Designing an antibody Fv against a DUF5615 protein

Our target was a DUF5615 domain-containing protein from Acidobacteriota. Its site consisted mostly of loops, with a hydrophobic stretch beside polar and positively charged residues.

Target: MKIRFQADADLNQRIVRAVRRGQPAIDFQTADEAQIRTLNDPEVLATAAAEARIVVTHDRTTMPVHFATFIGRQNSPGVFVLSQFLPLKLATGELIMIWEASEAEEWTNILQFLPL

Starting Fv: VH: DVQLQESGPSLVKPSQTLSLTCSVTGDSIDYDAWSWIRKFPGNRLEYMGFVEDDRYIYYNPSLKSRISITRDTSKNQYYLDLNSVTTEDTATYYCANDSQDYWGQGTLVTVSA VL: DIVLTQSPATLSVTPGNSVSLSCRASQSVGNMLHWYQQKSHESPRLLIKYATTLDSGIPSRFSGSGSGTDFTLSINSVETEDFGMYFCQQLFGDPPTFGGGTKLEIK

Here is the predicted structure of the unmutated complex.
């Protein structure tokens, strides 16, 4: 099945807009659309899992720890971690390329730092 | 194609604000994030921060109380303000694009009484 | 802060020989590591991005390898224009940090 994305609250919104413009078929939900800005990491993971969405975040410190705990008890669609220092064009291109070249099932219980 | 050029004073007194301008040609600053980096005497480099737009700005935590990075898209320029400088802020200041494959020539700023 | 330790501090080489420069991170930075060259009175020049990718216009005698904590810049058959300072930079951690540099000089 095709990947569906969930932006974490800290994700640069320009990435979401650039991905949507570059490939309009990608289902990329914003933090505002999901109403997750007040949620903690375990709650964000649970919300994304309920909708079968891969979380996209800049959080390289707390999210990996919470993800490891989460997948010990239930399945996650996955997490992609992007450095906030990754250029917008590269971040956008990586997400589109992964969406085009892979299936959602390949990322189950995987936390992946980008770029690949 | 893309060119960056720093401008501003070369001498600043302690406790004053260091203010620099980066002029960008060959691309619009609205399409990228734009950084300031400095090199101290003795070859130590420090990443200072970036600006993308008013809502997405990064400052190095070591400078966060003193630094401001802003932009003016109508002039295609972005700016560094570093408050309350000391002699330890003496450095060559560079502007650079997001990918850091385009750098300005650098401008030496000396902080001295 | 993630500390990048570059070794050796100075490397003397005869043109035509090959060299390797080391950059070690105090914690994993994945592939988020760049290499720069800086000659006297010039701006830094990006050589290698994301550990292994040659930047546009950089001669193929330059190559990068490594991931995680151990990174190497290799120069095959050093030319006289290659002498100068070499810096690594990580972009994984907050703040991004640079190594202390390796000076490549003529033997």
């Amino acid at each position: 099945m095709k990947i569906r994305f969930q932006a974490d609250a800290d994700l640069n919104q320009r990435i979401v807009r650039a991905v949507r413009r570059g490939q309009p078929a990608i289902d990329f939900q914003t933090a505002d659309e999901a109403q997750i800005r007040t949620l903690n990491d375990p709650e964000v993971l649970a919300t994304a899992a309920a909708e079968a969405r891969i979380v996209v975040t800049h959080d390289r410190t707390t999210m990996p720890v919470h993800f490891a705990t989460f997948i010990g008890r239930q399945n996650s669609p996955g997490v992609f971690v992007l450095s906030q220092f990754l250029p917008l064009k590269l971040a956008t291109g990586e997400l589109i390329m992964i969406w085009e070249a892979s299936e959602a099932e390949e990322w189950t219980n995987i936390l992946q730092f980008l770029p690949l | 194609d893309v060119q960056l050029q720093e401008s501003g004073p070369s001498l600043v007194k302690p406790s004053q604000t260091l203010s620099l301008t980066c002029s960008v040609t060959g691309d619009s600053i609205d399409y990228d994030a734009w950084s300031w980096i400095r090199k101290f005497p003795g070859n130590r480099l420090e990443y200072m921060g970036f600006v993308e737009d008013d809502r997405y700005i990064y400052y190095n935590p070591s400078l966060k109380s003193r630094i401001s990075i802003t932009r003016d898209t109508s002039k295609n320029q972005y700016y560094l303000d570093l408050n309350s400088v000391t002699t330890e802020d003496t450095a060559t200041y560079y502007c650079a694009n997001d990918s850091q494959d385009y750098w300005g020539q650098g401008t030496l700023v000396t902080v001295s009484a | 802060d993630i500390v990048l330790t570059q070794s050796p501090a100075t490397l003397s080489v005869t043109p035509g020989n090959s060299v390797s420069l080391s950059c070690r991170a105090s914690q994993s930075v994945g592939n988020m590591l760049h290499w720069y060259q800086q000659k006297s009175h010039e701006s830094p020049r990006l050589l290698i991005k994301y550990a292994t990718t040659l930047d546009s216009g950089i001669p193929s005698r330059f190559s990068g390898s490594g991931s995680g904590t151990d990174f190497t810049l290799s120069i095959n058959s050093v030319e006289t224009e290659d002498f100068g300072m070499y810096f690594c930079q990580q972009l994984f951690g907050d703040p991004p940090t640079f190594g202390g540099g390796t000076k490549l000089e003529i033997k």

Every structure and binding effect described here came from a prediction model, with nothing measured at the bench. Numbering runs sequentially along each chain. Binder residues are marked VH or VL, and all others belong to the target. Each design was built on the best one so far, the baseline.

1. From what the model said, VL D94H likely diminished binding greatly. The aspartate had only grazed target Arg60, Gln84 and Phe85, yet with histidine the complex could not be placed reliably. A bulkier side chain may have suited that spot poorly.

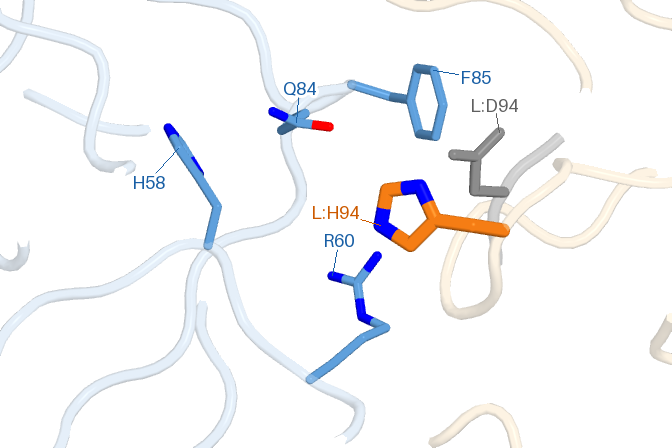
VL D94H beside target Arg60, Gln84 and Phe85, with the old side chain gray, the new one orange and target residues blue. In every panel, a dashed line is a polar contact in that particular model; the discussion ignores those that don't recur across predictions.

2. For the VH S99W variant, we'd expect binding on par with the baseline's. Serine had just brushed target Pro87, whereas tryptophan rested against Pro87 and Leu90. The extra hydrophobic contact brought no evident benefit, so serine stayed.

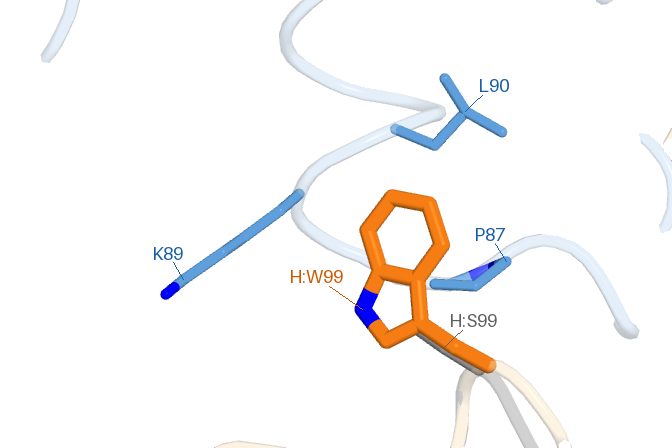
VH S99W beside target Pro87, Lys89 and Leu90.

3. Honestly, the VH Y31F + VH S99A + VL G93R mutant looked like a big step backward in the prediction. The original residues had made little or no contact, and the variant had no dependable binding arrangement. The new arginine may have repelled target Arg60, but its effect was never isolated.

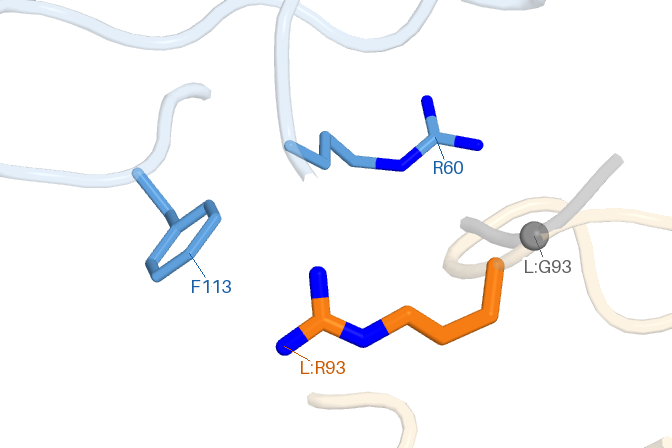
VL G93R beside target Arg60 and Phe113.

4. According to the model, VH Y58F + VL M32L + VL D94K likely weakened binding sharply. VH Tyr58 had lain against target Gln84 and Phe85, VL Met32 against Leu86 and Pro115, and VL Asp94 near Arg60. The new complex was too uncertain to interpret, and no single substitution could take the blame.

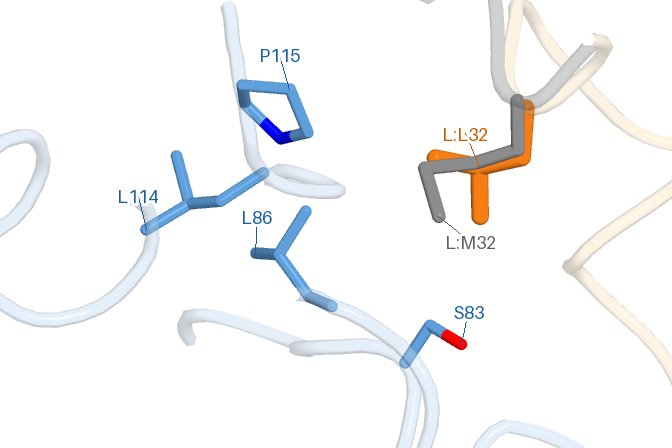
VL M32L beside target Leu86 and Pro115.

5. For VL N31G, we'd expect weaker binding than the baseline's. This CDR-L1 asparagine had merely skimmed target Pro115 and Leu116, and the glycine variant could not be positioned with confidence. Such faint contacts did not explain the loss.

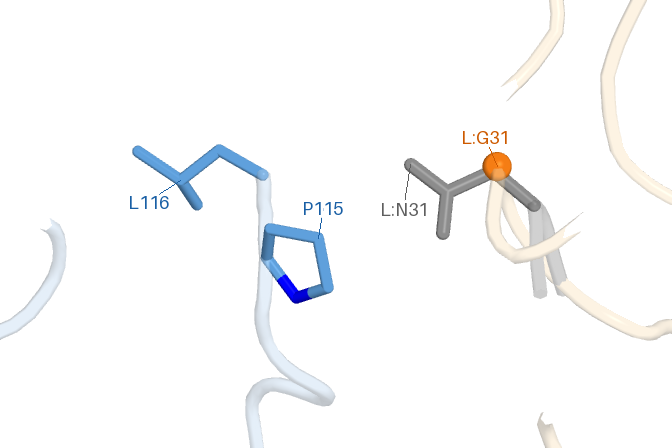
VL N31G beside target Pro115 and Leu116.

6. Frankly, VH Y58F alone looked like a major predicted setback. The tyrosine had leaned on target Gln84 and Phe85, and removing its hydroxyl left no trustworthy pose. No hydrogen bond had been seen from that hydroxyl, so the cause was unclear. The starting Fv remained the baseline.

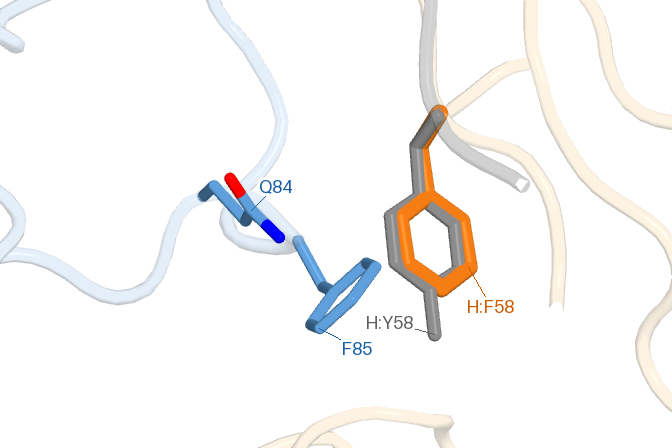
VH Y58F beside target Gln84 and Phe85.

7. From what the model said, VH E52Q likely enhanced binding. Glutamine gave up this CDR-H2 position's salt bridge to target Arg14, but still lay against that arginine and hydrogen-bonded to Asn12. With VH Asp30 and VH Asp53 already pairing with Arg14, another acid may have been surplus. Among other shifts, VH Arg55 left target Arg17 and paired with target Asp32, albeit near Arg37. This design became the baseline.

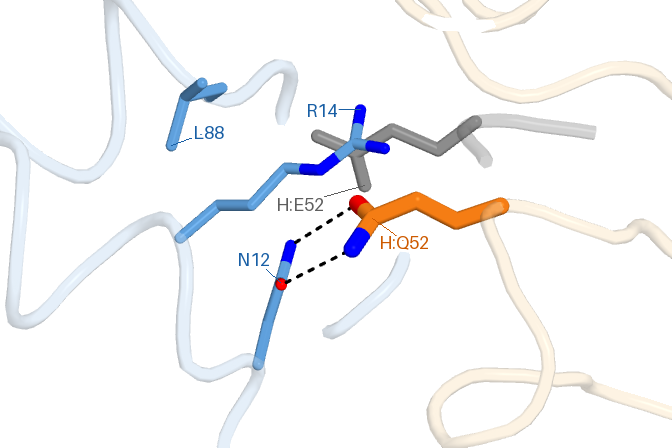
VH E52Q beside target Asn12, Arg14 and Leu88.

8. For VL F92E, expected binding fell below the baseline's. Phenylalanine had rested on target Arg60 and Phe113, with a backbone hydrogen bond to Arg60. Glutamate gained a salt bridge to Arg60 but lost both that hydrogen bond and the Phe113 contact. The charge pair apparently did not cover the cost.

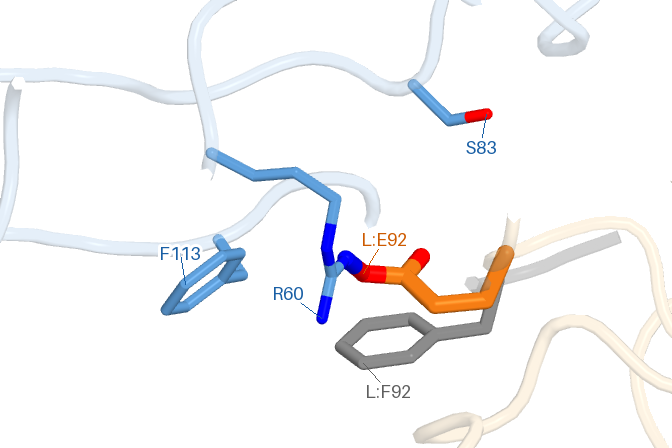
VL F92E beside target Arg60, Ser83 and Phe113.

9. Honestly, VH D30A + VH Y31T + VH Y56T looked like a wash in the model. VH Ala30 lost the salt bridge and backbone hydrogen bond to target Arg14, while VH Thr31 stayed peripheral. VH Thr56 let go of His58 and hardly reached Asn12. Renewed packing of VH Asp53 on Arg14 and VH Asp98 on Pro87 may have compensated. None was kept.

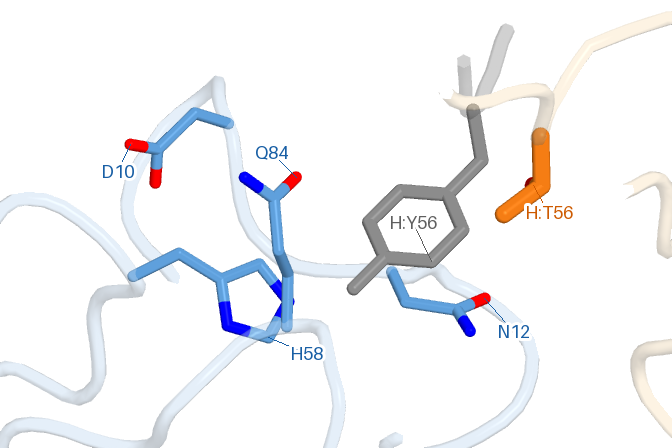
VH Y56T beside target Asn12, His58 and Gln84.

10. By the model's account, VH D30G + VH Y56H + VL F92Y likely diminished binding. Glycine lost its hold on target Arg14, and histidine exchanged the hydrogen bond to His58 for one to Asn12. VL Tyr92 preserved the old contacts, although VL Met32 slipped off Leu86. We could not separate these effects, and the baseline stood.

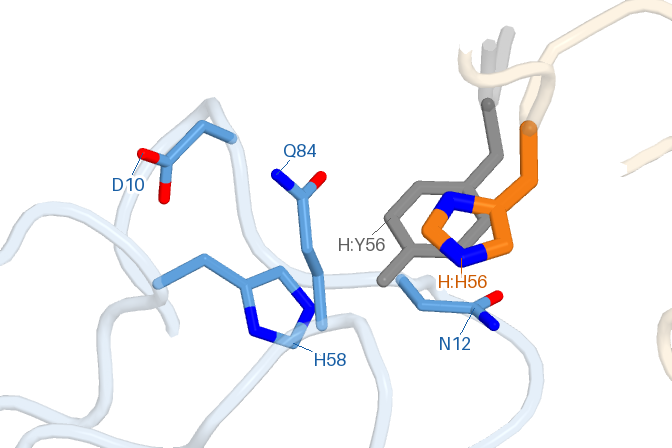
VH Y56H beside target Asn12, His58 and Gln84.

11. For the VH D98E variant, we'd expect stronger binding than the baseline's. The CDR-H3 aspartate had scarcely reached target Pro87. Glutamate settled against it and hydrogen-bonded to the backbone of Leu88, while VH Tyr31 gained a backbone hydrogen bond to Arg14. Since the charge was unchanged, the reach of an extra methylene probably mattered. This substitution was carried forward.

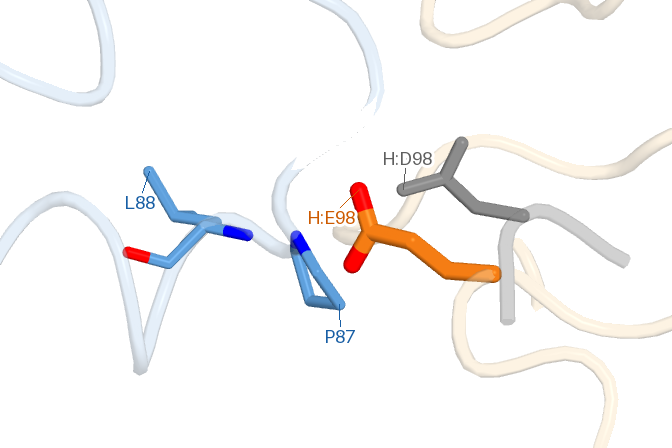
VH D98E beside target Pro87 and Leu88.

12. Honestly, VH Y31D + VH R55N + VH Y56F looked like an improvement in the prediction. VH Asp31 lost the backbone hydrogen bond to target Arg14, but VH Asp30 regained its salt bridge there. VH Asn55 brushed Gln13. VH Phe56 gave up the hydrogen bond to His58 and nestled against Asn12, His58 and now Gln84. A more negative surface near Arg14 or a snugger ring could have helped, though neither was isolated. All three entered the baseline.

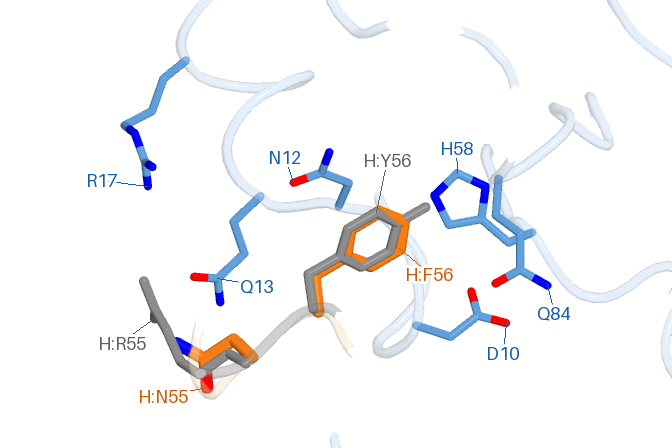
VH Y56F and VH R55N beside target Asn12, Gln13, His58 and Gln84.

13. From what the model said, VL F92G likely had no effect on binding. Glycine lost the ring's packing against target Arg60 and Phe113 but retained the backbone hydrogen bond to Arg60. That suggested the ring was dispensable, and that glutamate had suffered from its charge or the lost bond. Phenylalanine stayed.

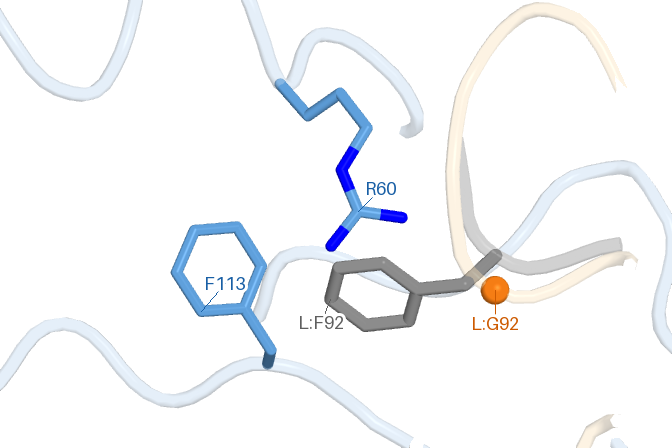
VL F92G beside target Arg60 and Phe113.

14. For VL D94S, we'd expect binding much like the baseline's. Aspartate had lightly touched target Arg60 and Gln84, whereas serine sat against Phe85. The negative charge therefore seemed unnecessary in this background, with a small polar residue doing as well. The baseline was unchanged.

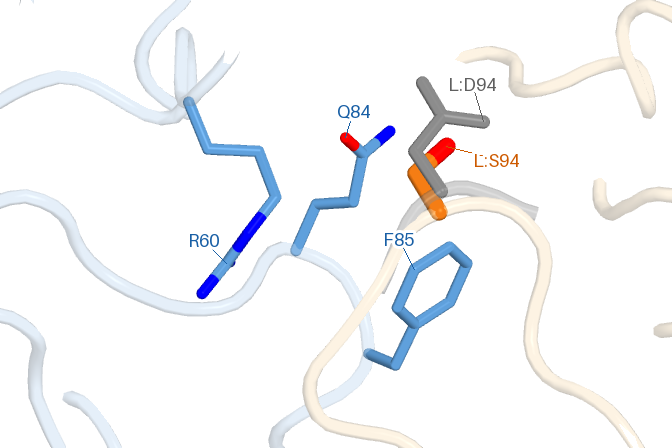
VL D94S beside target Arg60, Gln84 and Phe85.

15. Frankly, VH Y58F, made on the current baseline, looked like a wash in the model. Either ring lay against target Phe85, and VL Asp94 gained a hydrogen bond to Gln84 and contact with Phe85. The substitutions accepted since design 6 may have steadied the interface enough to spare the hydroxyl. Tyrosine was retained.

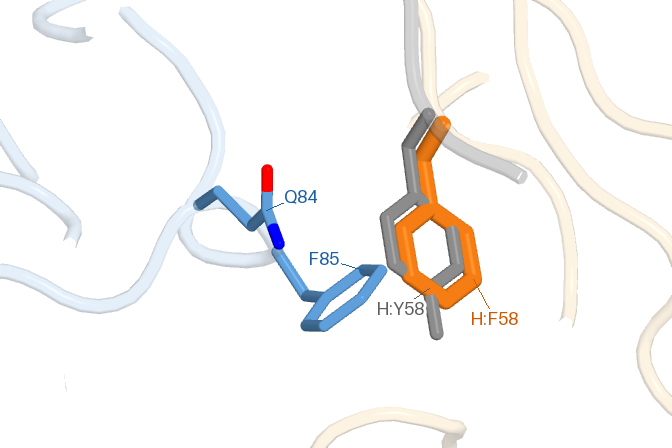
VH Y58F beside target Gln84 and Phe85.

16. According to the model, VH F56D likely diminished binding greatly. Aspartate hydrogen-bonded to target Asn12 but lost the ring's packing against Asn12, His58 and Gln84, and the salt bridge from VH Asp30 to Arg14 disappeared. Because threonine had been tolerated here in design 9, lost bulk was probably not the whole story. A negative charge near target Asp10 may have added to the cost. The substitution was dropped.

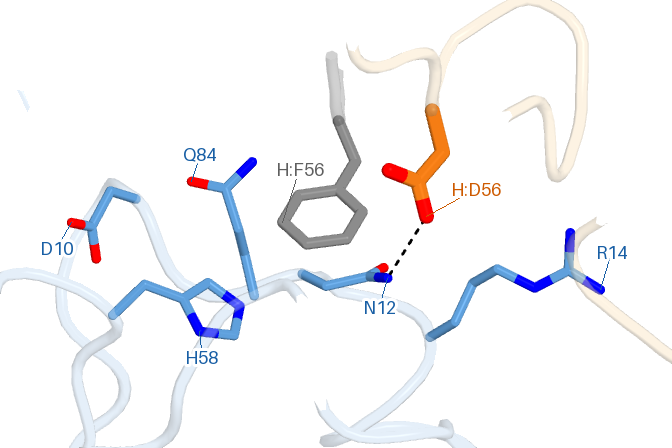
VH F56D beside target Asp10, Asn12, His58 and Gln84.

The best design overall was design 12, carrying Y31D + E52Q + R55N + Y56F + D98E in VH, with VL unchanged. It was predicted to be far better than the starting Fv, although its modelled interface was only moderately confident.

Final Fv: VH: DVQLQESGPSLVKPSQTLSLTCSVTGDSIDDDAWSWIRKFPGNRLEYMGFVQDDNFIYYNPSLKSRISITRDTSKNQYYLDLNSVTTEDTATYYCANESQDYWGQGTLVTVSA VL: DIVLTQSPATLSVTPGNSVSLSCRASQSVGNMLHWYQQKSHESPRLLIKYATTLDSGIPSRFSGSGSGTDFTLSINSVETEDFGMYFCQQLFGDPPTFGGGTKLEIK

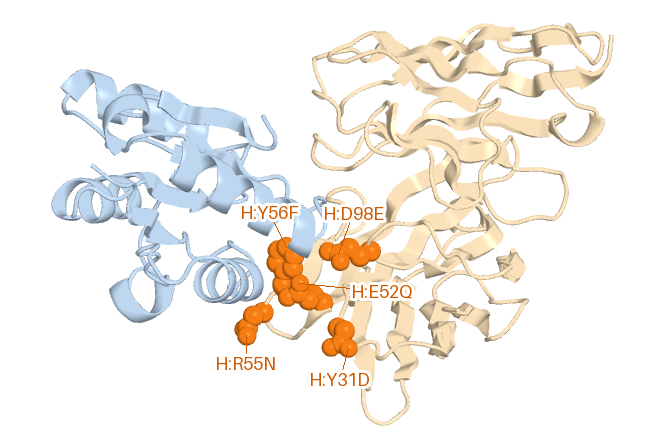
The whole final complex, with the target pale blue, the binder pale orange and side chains that differ from the start as orange spheres.

So what did this target want? The predictions favored hydrophobic cover for target Phe85, supplied by VH Phe50, VH Tyr58, VL Leu91 and VL Pro96, with VL Met32 and VL Tyr50 over Leu86. Beside that patch, they preferred glutamate at VH 98, long enough to reach the Leu88 backbone.

Around target Asn12 and Arg14, the favored arrangement had neutral glutamine at VH 52, aspartates at VH 30 and VH 53, and an uncharged aromatic ring at VH 56. Near Arg60, it kept the backbone hydrogen bond from VL 92 and a small polar or acidic residue at VL 94.

The predictions argued against aspartate at VH 56, glutamate at VL 92, histidine at VL 94 and glycine at VL 31. Positive charges at VL 93 and VL 94 also fared badly, though they appeared only in combinations. Tyrosine was the safer choice at VH 58, where the predicted cost of losing the hydroxyl depended on the rest of the binder.